# Tuning an antibody against ribosomal protein L22 like 1

A tryptophan in a surface loop was the landmark of this site on ribosomal protein L22 like 1, from Boreoeutheria. Around it lay a few hydrophobic side chains and many acidic ones.

Target sequence: MAPQKDKKPKKSTWKFNLDFTHPIEDGIFDSGNFEQFLREKVKVNGKTGNLGNVVHIECFKNKITVVSEKQFSKRYLKYLTKKYLKKNNLRDWLRVVASDKETYELRYFQISQDEDGSESED

Starting antibody Fv: VH: EVQLVESGGGLVQPGGSLRLSCAASGFTLSSYVIHWVRQAPGKGLEWVASILSSRGSTYYADSVKGRFTISADTSKNTAYLQMNSLRAEDTAVYYCARERPPGGRRYLLRWDYWGQGTLVTVSS VL: DIQMTQSPSSLSASVGDRVTITCRASQSILKLLAWYQQKPGKAPKLLIYSADNLESGVPSRFSGSRSGTDFTLTISSLQPEDFATYYCQQNRNVGGPATFGQGTKVEIK

Predicted structure:
């Protein structure tokens, strides 16, 4: 017979990050516009546009952090980020890459190899 | 030296077809975005189409979608604009231009080289 | 769709005048705006990229600036060779669709 399942510790807070340091520094990514996109698109109880006290979105410098009191997967953040990149014609240039277990990063595809020179530091 | 040279323009009747060429030298075409931009006589600049051949990406202005096809032949370092079902309002000088793609810390978003243009006249 | 409103459509000025041309974007384009000079029968020539970066070989009397979605090209002291039409260009969609302003014809008086 299967034992009665344990109902005790259940994760009640999910926290994930998106780091967009490079595209922000290069001037092609609008963090404020992305933050607004997330506020409009994140679903709570199957509906968008009502984050209330359930989902917190915080943009600080070159990172957005999403904290949710409802089930929220890291993959859902990746999905929304890809949707944003497609909407803003950035999918040819940027990919969404896991940088650690709670964080995605926007990285460039390697396309320009011919005339960029070897080094361009300030 | 970087150069873009357009060719293939001419006089054509409405409904006809032309293929324009943009021959690139001094750089590898597949490392850049190539744009076609047109300018009707006495009018402003209008973007027409773009190709990033290394990614297979193409984009078209609504005014030419379905009638024009942009392509590239990397072995000839040349981009093409196939123009079908031509209309009088397609009459223009057609320029090609290159755009530096984004990437790394030395990424520069600029259309730094343009060709001399080739004239397309669509008239009865 | 991003609309670029360029003004004025034409202007006349004397050699030595400060000339200002403006473009307004209908939505944010960050700093992704370029300015071009075009003389009759010639291809456009890049002057300014990313709103305020002077292209190599362009005289220092040309400059660009940005305030939000408003962009300005300034010629600090107009020269006879500056007779041309000037265009702004948004390239917010890198590698894809771009939009040009309607142009400003500068006539030397």
């Amino acid at each position: 017979m299967a034992p009665q399942k344990d109902k005790k510790p259940k994760k009640s807070t999910w926290k994930f990050n998106l780091d967009f340091t490079h595209p922000i520094e290069d001037g092609i990514f609008d963090s404020g516009n992305f933050e607004q996109f997330l506020r409009e698109k994140v679903k709570v109880n199957g509906k968008t546009g009502n984050l209330g006290n359930v989902v917190h979105i915080e943009c600080f410098k070159n990172k957005i952090t999403v904290v949710s009191e409802k089930q929220f997967s890291k993959r859902y953040l990746k999905y929304l980020t890809k949707k944003y990149l497609k909407k803003n014609n950035l999918r040819d240039w940027l990919r969404v890459v896991a940088s650690d277990k709670e964080t995605y990063e926007l990285r460039y595809f390697q396309i320009s190899q011919d005339e960029d020179g070897s080094e361009s530091e300030d | 030296e970087v150069q873009l040279v357009e060719s293939g323009g001419g006089l054509v009747q409405p409904g006809g077809s032309l293929r324009l060429s943009c021959a690139a030298s001094g750089f590898t075409l597949s490392s850049y975005v190539i744009h076609w931009v047109r300018q009707a006589p006495g009018k402003g600049l209008e973007w027409v189409a773009s190709i990033l051949s290394s990614r297979g990406s193409t984009y078209y202005a609504d005014s030419v979608k379905g009638r024009f096809t942009i392509s590239a032949d990397t072995s000839k370092n040349t981009a093409y604009l196939q123009m079908n079902s031509l209309r009088a309002e397609d009459t223009a000088v057609y320029y090609c231009a290159r755009e530096r793609p984004p990437g790394g810390r030395r990424y520069l978003l600029r259309w730094d080289y343009w060709g001399q243009g080739t004239l397309v006249t669509v008239s009865s | 769709d991003i609309q670029m409103t360029q003004s004025p459509s034409s202007l006349s000025a004397s050699v030595g005048d400060r000339v200002t041309i403006t473009c307004r974007a209908s939505q944010s384009i960050l700093k992704l705006l370029a300015w071009y000079q075009q003389k009759p029968g010639k291809a456009p020539k890049l002057l300014i990229y990313s709103a305020d970066n002077l292209e190599s070989g362009v005289p220092s009397r040309f400059s660009g600036s940005r305030s939000g979605t408003d962009f300005t090209l300034t010629i600090s002291s107009l020269q006879p060779e500056d007779f041309a039409t000037y265009y702004c260009q948004q390239n917010r969609n890198v590698g894809g669709p771009a939009t040009f302003g309607q142009g400003t014809k500068v006539e030397i008086k």

All structures and outcomes here were computed, and none was tested in the laboratory. Numbering runs sequentially along each chain; antibody residues are marked VH or VL, and all others belong to the target.

In the starting design, the first running best, VH Val33, Leu52, Pro101 and Pro102 surrounded target Trp93 together with VL Val94. VL Leu30 and Leu32 rested against target Ile28.

## Candidate 1: VH S57K/P101S

VH S57K/P101S was predicted to weaken binding. VH Ser57 in CDR-H2 had hydrogen-bonded to target Asp92, and VH Pro101 in CDR-H3 had lain against target Trp93 and Ser112. The candidate could not be placed reliably, so its contacts were unknown. Lysine may have been too long, or serine may have loosened the loop, but neither change was tried alone.

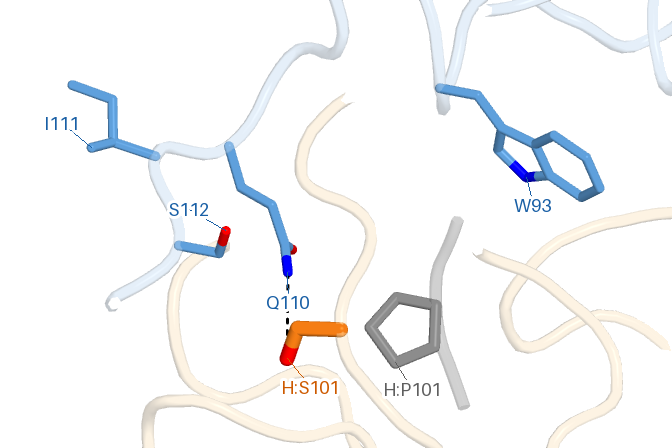
VH P101S is shown with the old side chain in gray, the new in orange, and target Trp93, Gln110, Ile111 and Ser112 in blue. These views use one predicted model apiece and draw its polar contacts as dashes; some don't hold up in repeat predictions, and the text doesn't count them.

## Candidate 2: VH D112Y

Predicted affinity increased with VH D112Y, which became the running best. Neither side chain at this CDR-H3 position touched the target consistently, so direct contacts did not explain the gain. The pose shifted, and removing a negative charge may have eased repulsion from the acidic target.

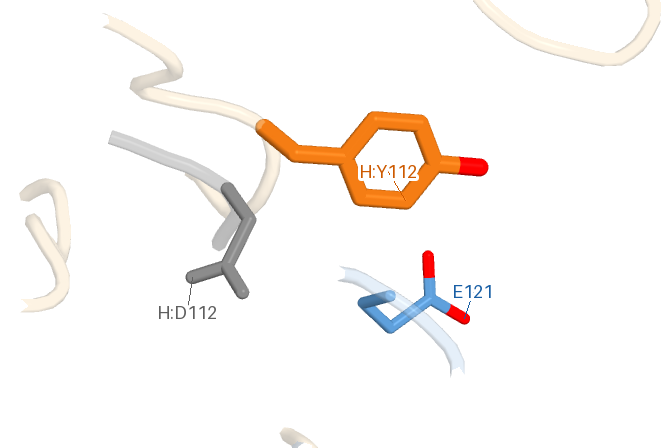
VH D112Y is shown with target Glu121.

## Candidate 3: VL N93K

VL N93K was predicted to impair binding severely and was discarded. VL Asn93 in CDR-L3 had sat against target Asn89, whereas lysine left the pose uncertain. A compact, neutral amide probably suited this spot better than a long, charged chain.

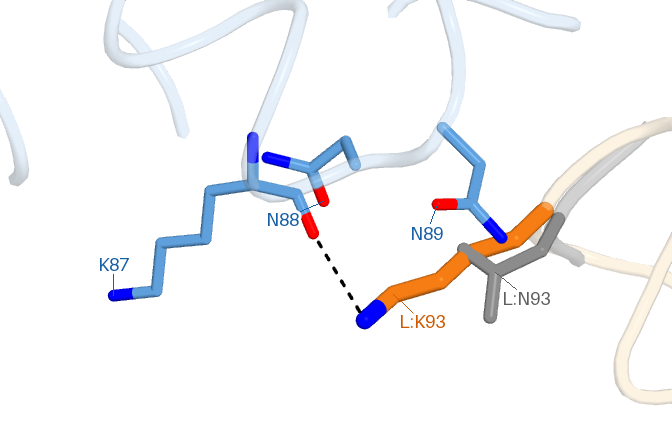
VL N93K appears beside target Lys87, Asn88 and Asn89.

## Candidate 4: VH Y59F

With VH Y59F, predicted affinity decreased. The CDR-H2 tyrosine had touched target Asn89 and hydrogen-bonded to Asp92. Phenylalanine, lacking the hydroxyl, simply leaned on target Asp92 and Trp93, and VL Val94 lost contact with target Ile28. The new packing apparently could not replace the hydrogen bond, and tyrosine stayed.

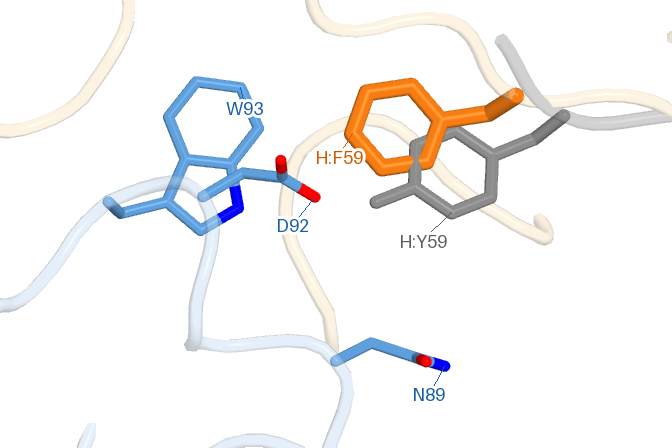
VH Y59F is drawn with target Asn89, Asp92 and Trp93.

## Candidate 5: VH L108E

VH L108E in CDR-H3 was predicted to weaken binding and was dropped. Neither residue made a lasting target contact. New contacts appeared elsewhere, including a salt bridge from VH Arg106 to target Asp26, leaving the decline unexplained. Added negative charge near an acidic surface was one plausible cause.

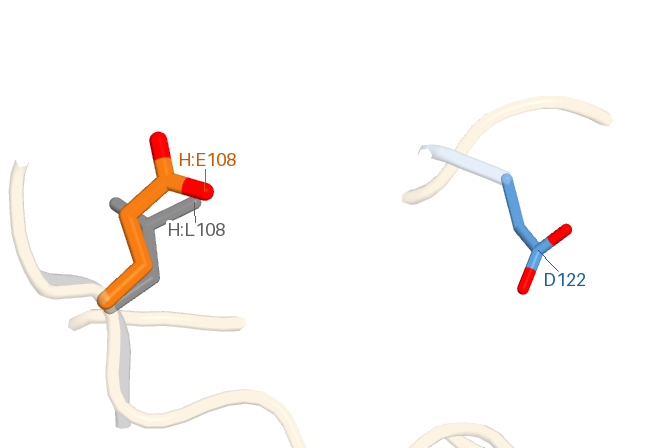
VH L108E is shown with target Asp122.

## Candidate 6: VL L32I

Predicted affinity fell with VL L32I, so leucine remained. It had packed from CDR-L1 against target Ile28, while isoleucine only grazed Gly27. Branching closer to the backbone probably spoiled the fit, even though VH Arg55 gained a salt bridge to target Asp92.

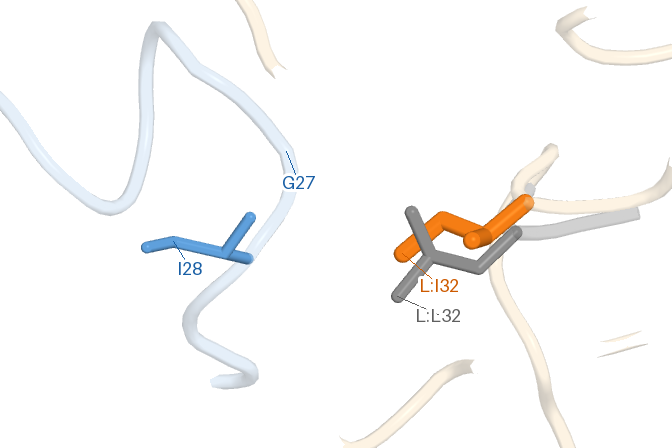
VL L32I appears with target Gly27 and Ile28.

## Candidate 7: VH Y107R/L109I

VH Y107R/L109I was predicted to improve binding, and both CDR-H3 changes were carried forward. VH Tyr107 had covered target Asp26 and Ile28, but arginine found no regular partner. VH Ile109 brushed those same residues, where leucine had made no stable contact, and VL Val94 lost its packing on target Ile28.

These contacts did not account for the gain. Arginine's attraction to the acidic surface may have helped, but the changes could not be credited separately.

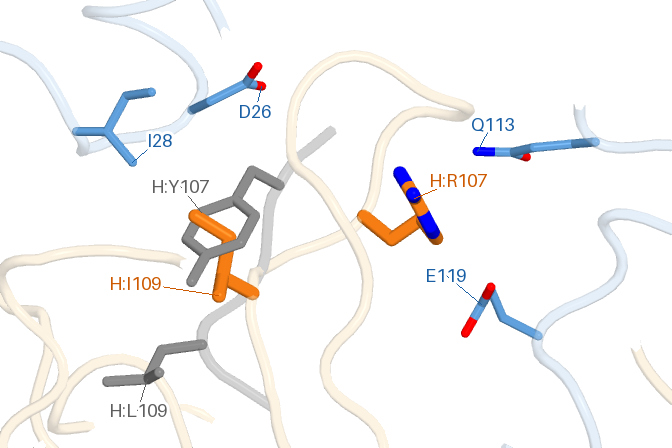
VH Y107R/L109I is shown with the old binder overlaid on the new pose, alongside target Asp26, Ile28, Gln113 and Glu119.

## Candidate 8: VL L30I/G95R

VL L30I/G95R lowered predicted affinity and was set aside. In CDR-L1, isoleucine kept leucine's contacts with target Ile28 and Asp30 and added Phe29. In CDR-L3, glycine's faint contact with target Trp93 gave way to arginine's faint contact with Asn89. The pose moved, and VL Val94 lost its backbone hydrogen bond to target Trp93, perhaps outweighing new packing by VH Leu108 and Ile109.

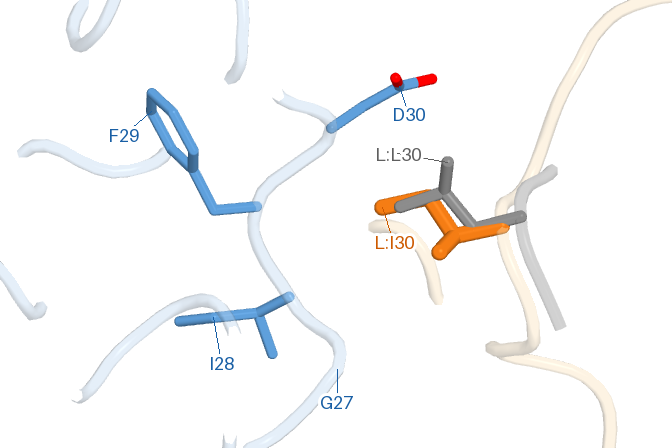
VL L30I is drawn with target Gly27, Ile28, Phe29 and Asp30.

## Candidate 9: VH F27Y

VH F27Y was predicted to strengthen binding and joined the running best. The CDR-H1 phenylalanine had scarcely reached target Glu115, and tyrosine held no persistent contact. In CDR-H3, however, VH Pro102 now packed against target Asp26, while the backbones of VH Gly103 and Gly104 hydrogen-bonded to it. The benefit therefore seemed indirect, arising from a better-seated neighboring loop.

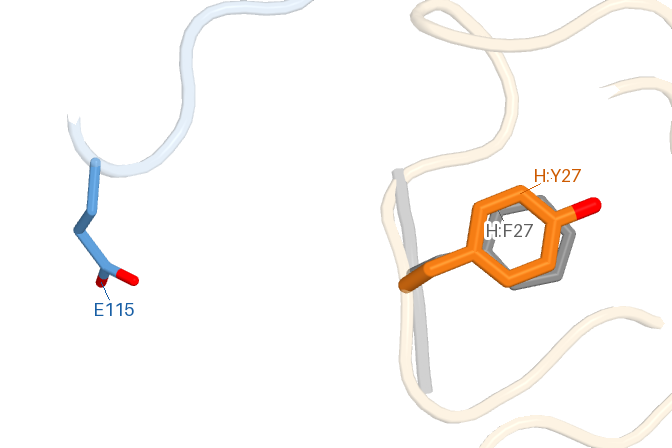
VH F27Y is shown with target Glu115.

## Candidate 10: VH R110F

Predicted affinity decreased sharply with VH R110F, which was rejected. The CDR-H3 arginine had formed a salt bridge with target Asp122 and hydrogen bonds to the backbone of Glu121 and Asp122. Phenylalanine could supply neither, and no dependable pose emerged, suggesting that arginine anchored the target's acidic tail.

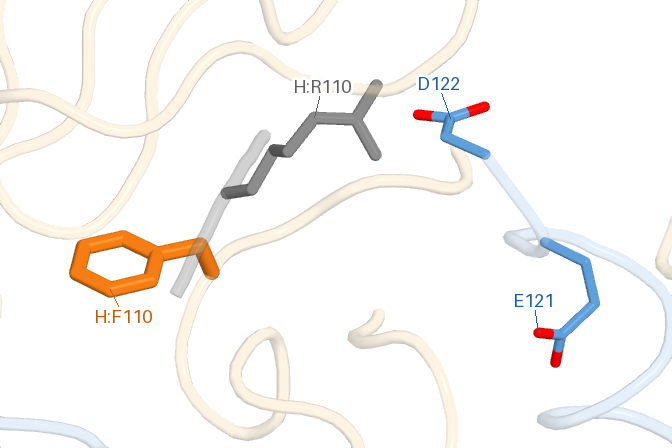
VH R110F appears beside target Glu121 and Asp122.

## Candidate 11: VH L108G/Y112D

VH L108G/Y112D was predicted to impair binding and was not kept. Glycine gave up the packing that VH Leu108 by then made on target Asp26, while VH position 112 remained without steady contact. The pose shifted, and VH Pro102, Gly103 and Gly104 lost their hold on target Asp26, although VH Arg107 gained a salt bridge to it. Either extra loop flexibility or the reversal of candidate 2 could have been responsible.

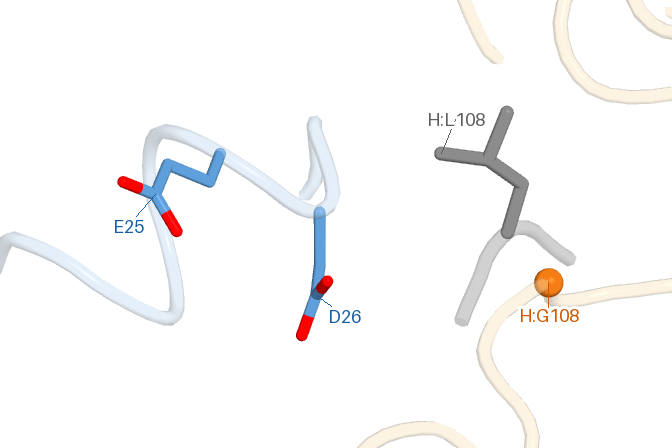
VH L108G is drawn with target Glu25 and Asp26.

## Candidate 12: VH R100V/VL L30F

With VH R100V/VL L30F, predicted affinity decreased and the running best stood. Valine lost the CDR-H3 arginine's marginal contacts with target Glu121 and Asp122. VL Phe30 still met target Ile28 and Asp30 but traded Phe29 for Asn33. In the altered pose, VL Arg92 hydrogen-bonded to target Asn88, and VH Pro102 left target Asp26. Lost charge, added bulk or both may have mattered.

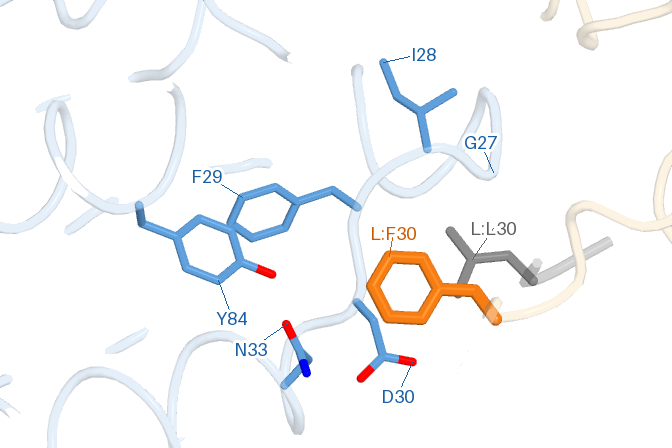
VL L30F is shown among target residues including Ile28, Phe29, Asp30 and Asn33.

## Candidate 13: VH V33L

VH V33L was predicted to weaken binding greatly, so valine stayed in CDR-H1. Both side chains touched target Trp93, but leucine displaced the pose. VH Leu52 came away from target Asp92, and VH Pro102 and Gly103 lost contacts with target Asp26. The space beside the tryptophan seemed too tight for an extra carbon.

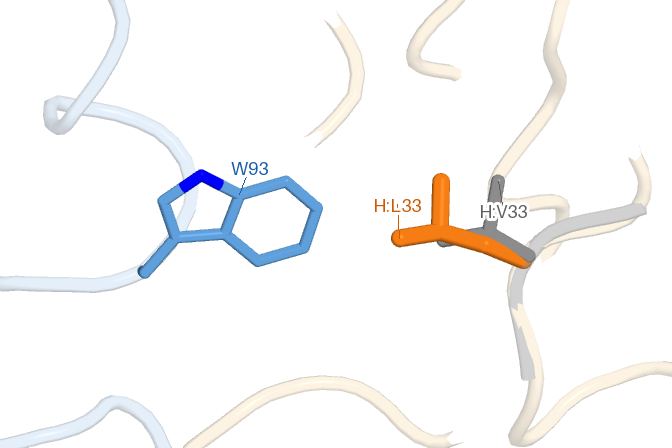
VH V33L appears next to target Trp93.

## Candidate 14: VL L30H

A large drop in predicted affinity followed VL L30H, which was discarded. Leucine had spanned target Ile28, Phe29 and Asp30, whereas histidine retained only Asp30. The polar ring probably matched this hydrophobic patch poorly, and new polar contacts between VH and the target's tail did not compensate.

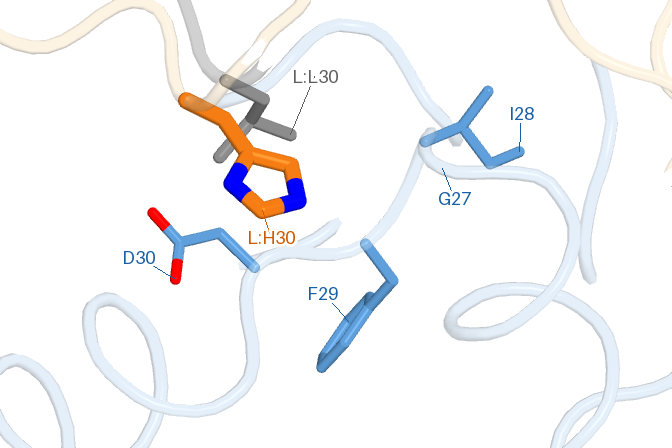
VL L30H is drawn with target Gly27, Ile28, Phe29 and Asp30.

## The overall best and what the target favored

Candidate 9 was the overall best, carrying VH F27Y/Y107R/L109I/D112Y with VL unchanged. It was predicted to bind far more strongly than the starting design, with a confidently modelled interface.

Final antibody Fv: VH: EVQLVESGGGLVQPGGSLRLSCAASGYTLSSYVIHWVRQAPGKGLEWVASILSSRGSTYYADSVKGRFTISADTSKNTAYLQMNSLRAEDTAVYYCARERPPGGRRRLIRWYYWGQGTLVTVSS VL: DIQMTQSPSSLSASVGDRVTITCRASQSILKLLAWYQQKPGKAPKLLIYSADNLESGVPSRFSGSRSGTDFTLTISSLQPEDFATYYCQQNRNVGGPATFGQGTKVEIK

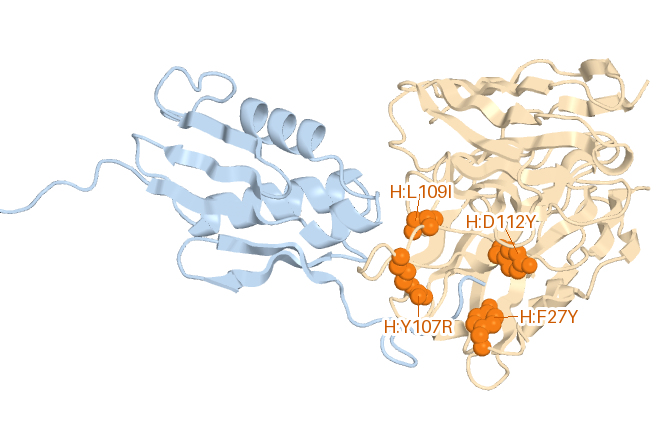
The final complex is shown with the target in pale blue, the binder in pale orange, and side chains that differ from the start as orange spheres.

The predictions favored a closely fitted hydrophobic core. Target Trp93 was enclosed by compact VH Val33, Pro101 and Pro102, along with VH Leu52 and VL Val94, while the target's Ile28 patch preferred leucine at VL 30 and 32.

Around that core, they favored well-placed polar partners: the hydroxyls of VH Ser57 and Tyr59 for target Asp92, the amide of VL Asn93 for target Asn89, the CDR-H3 backbone for target Asp26, and VH Arg110 for the target's acidic tail.

They argued against acidic residues at VH 108 and 112, extra bulk at VH 33 and a polar ring at VL 30. Positive charge was no general remedy either: despite the target's acidity, lysine at VL 93 was strongly disfavored.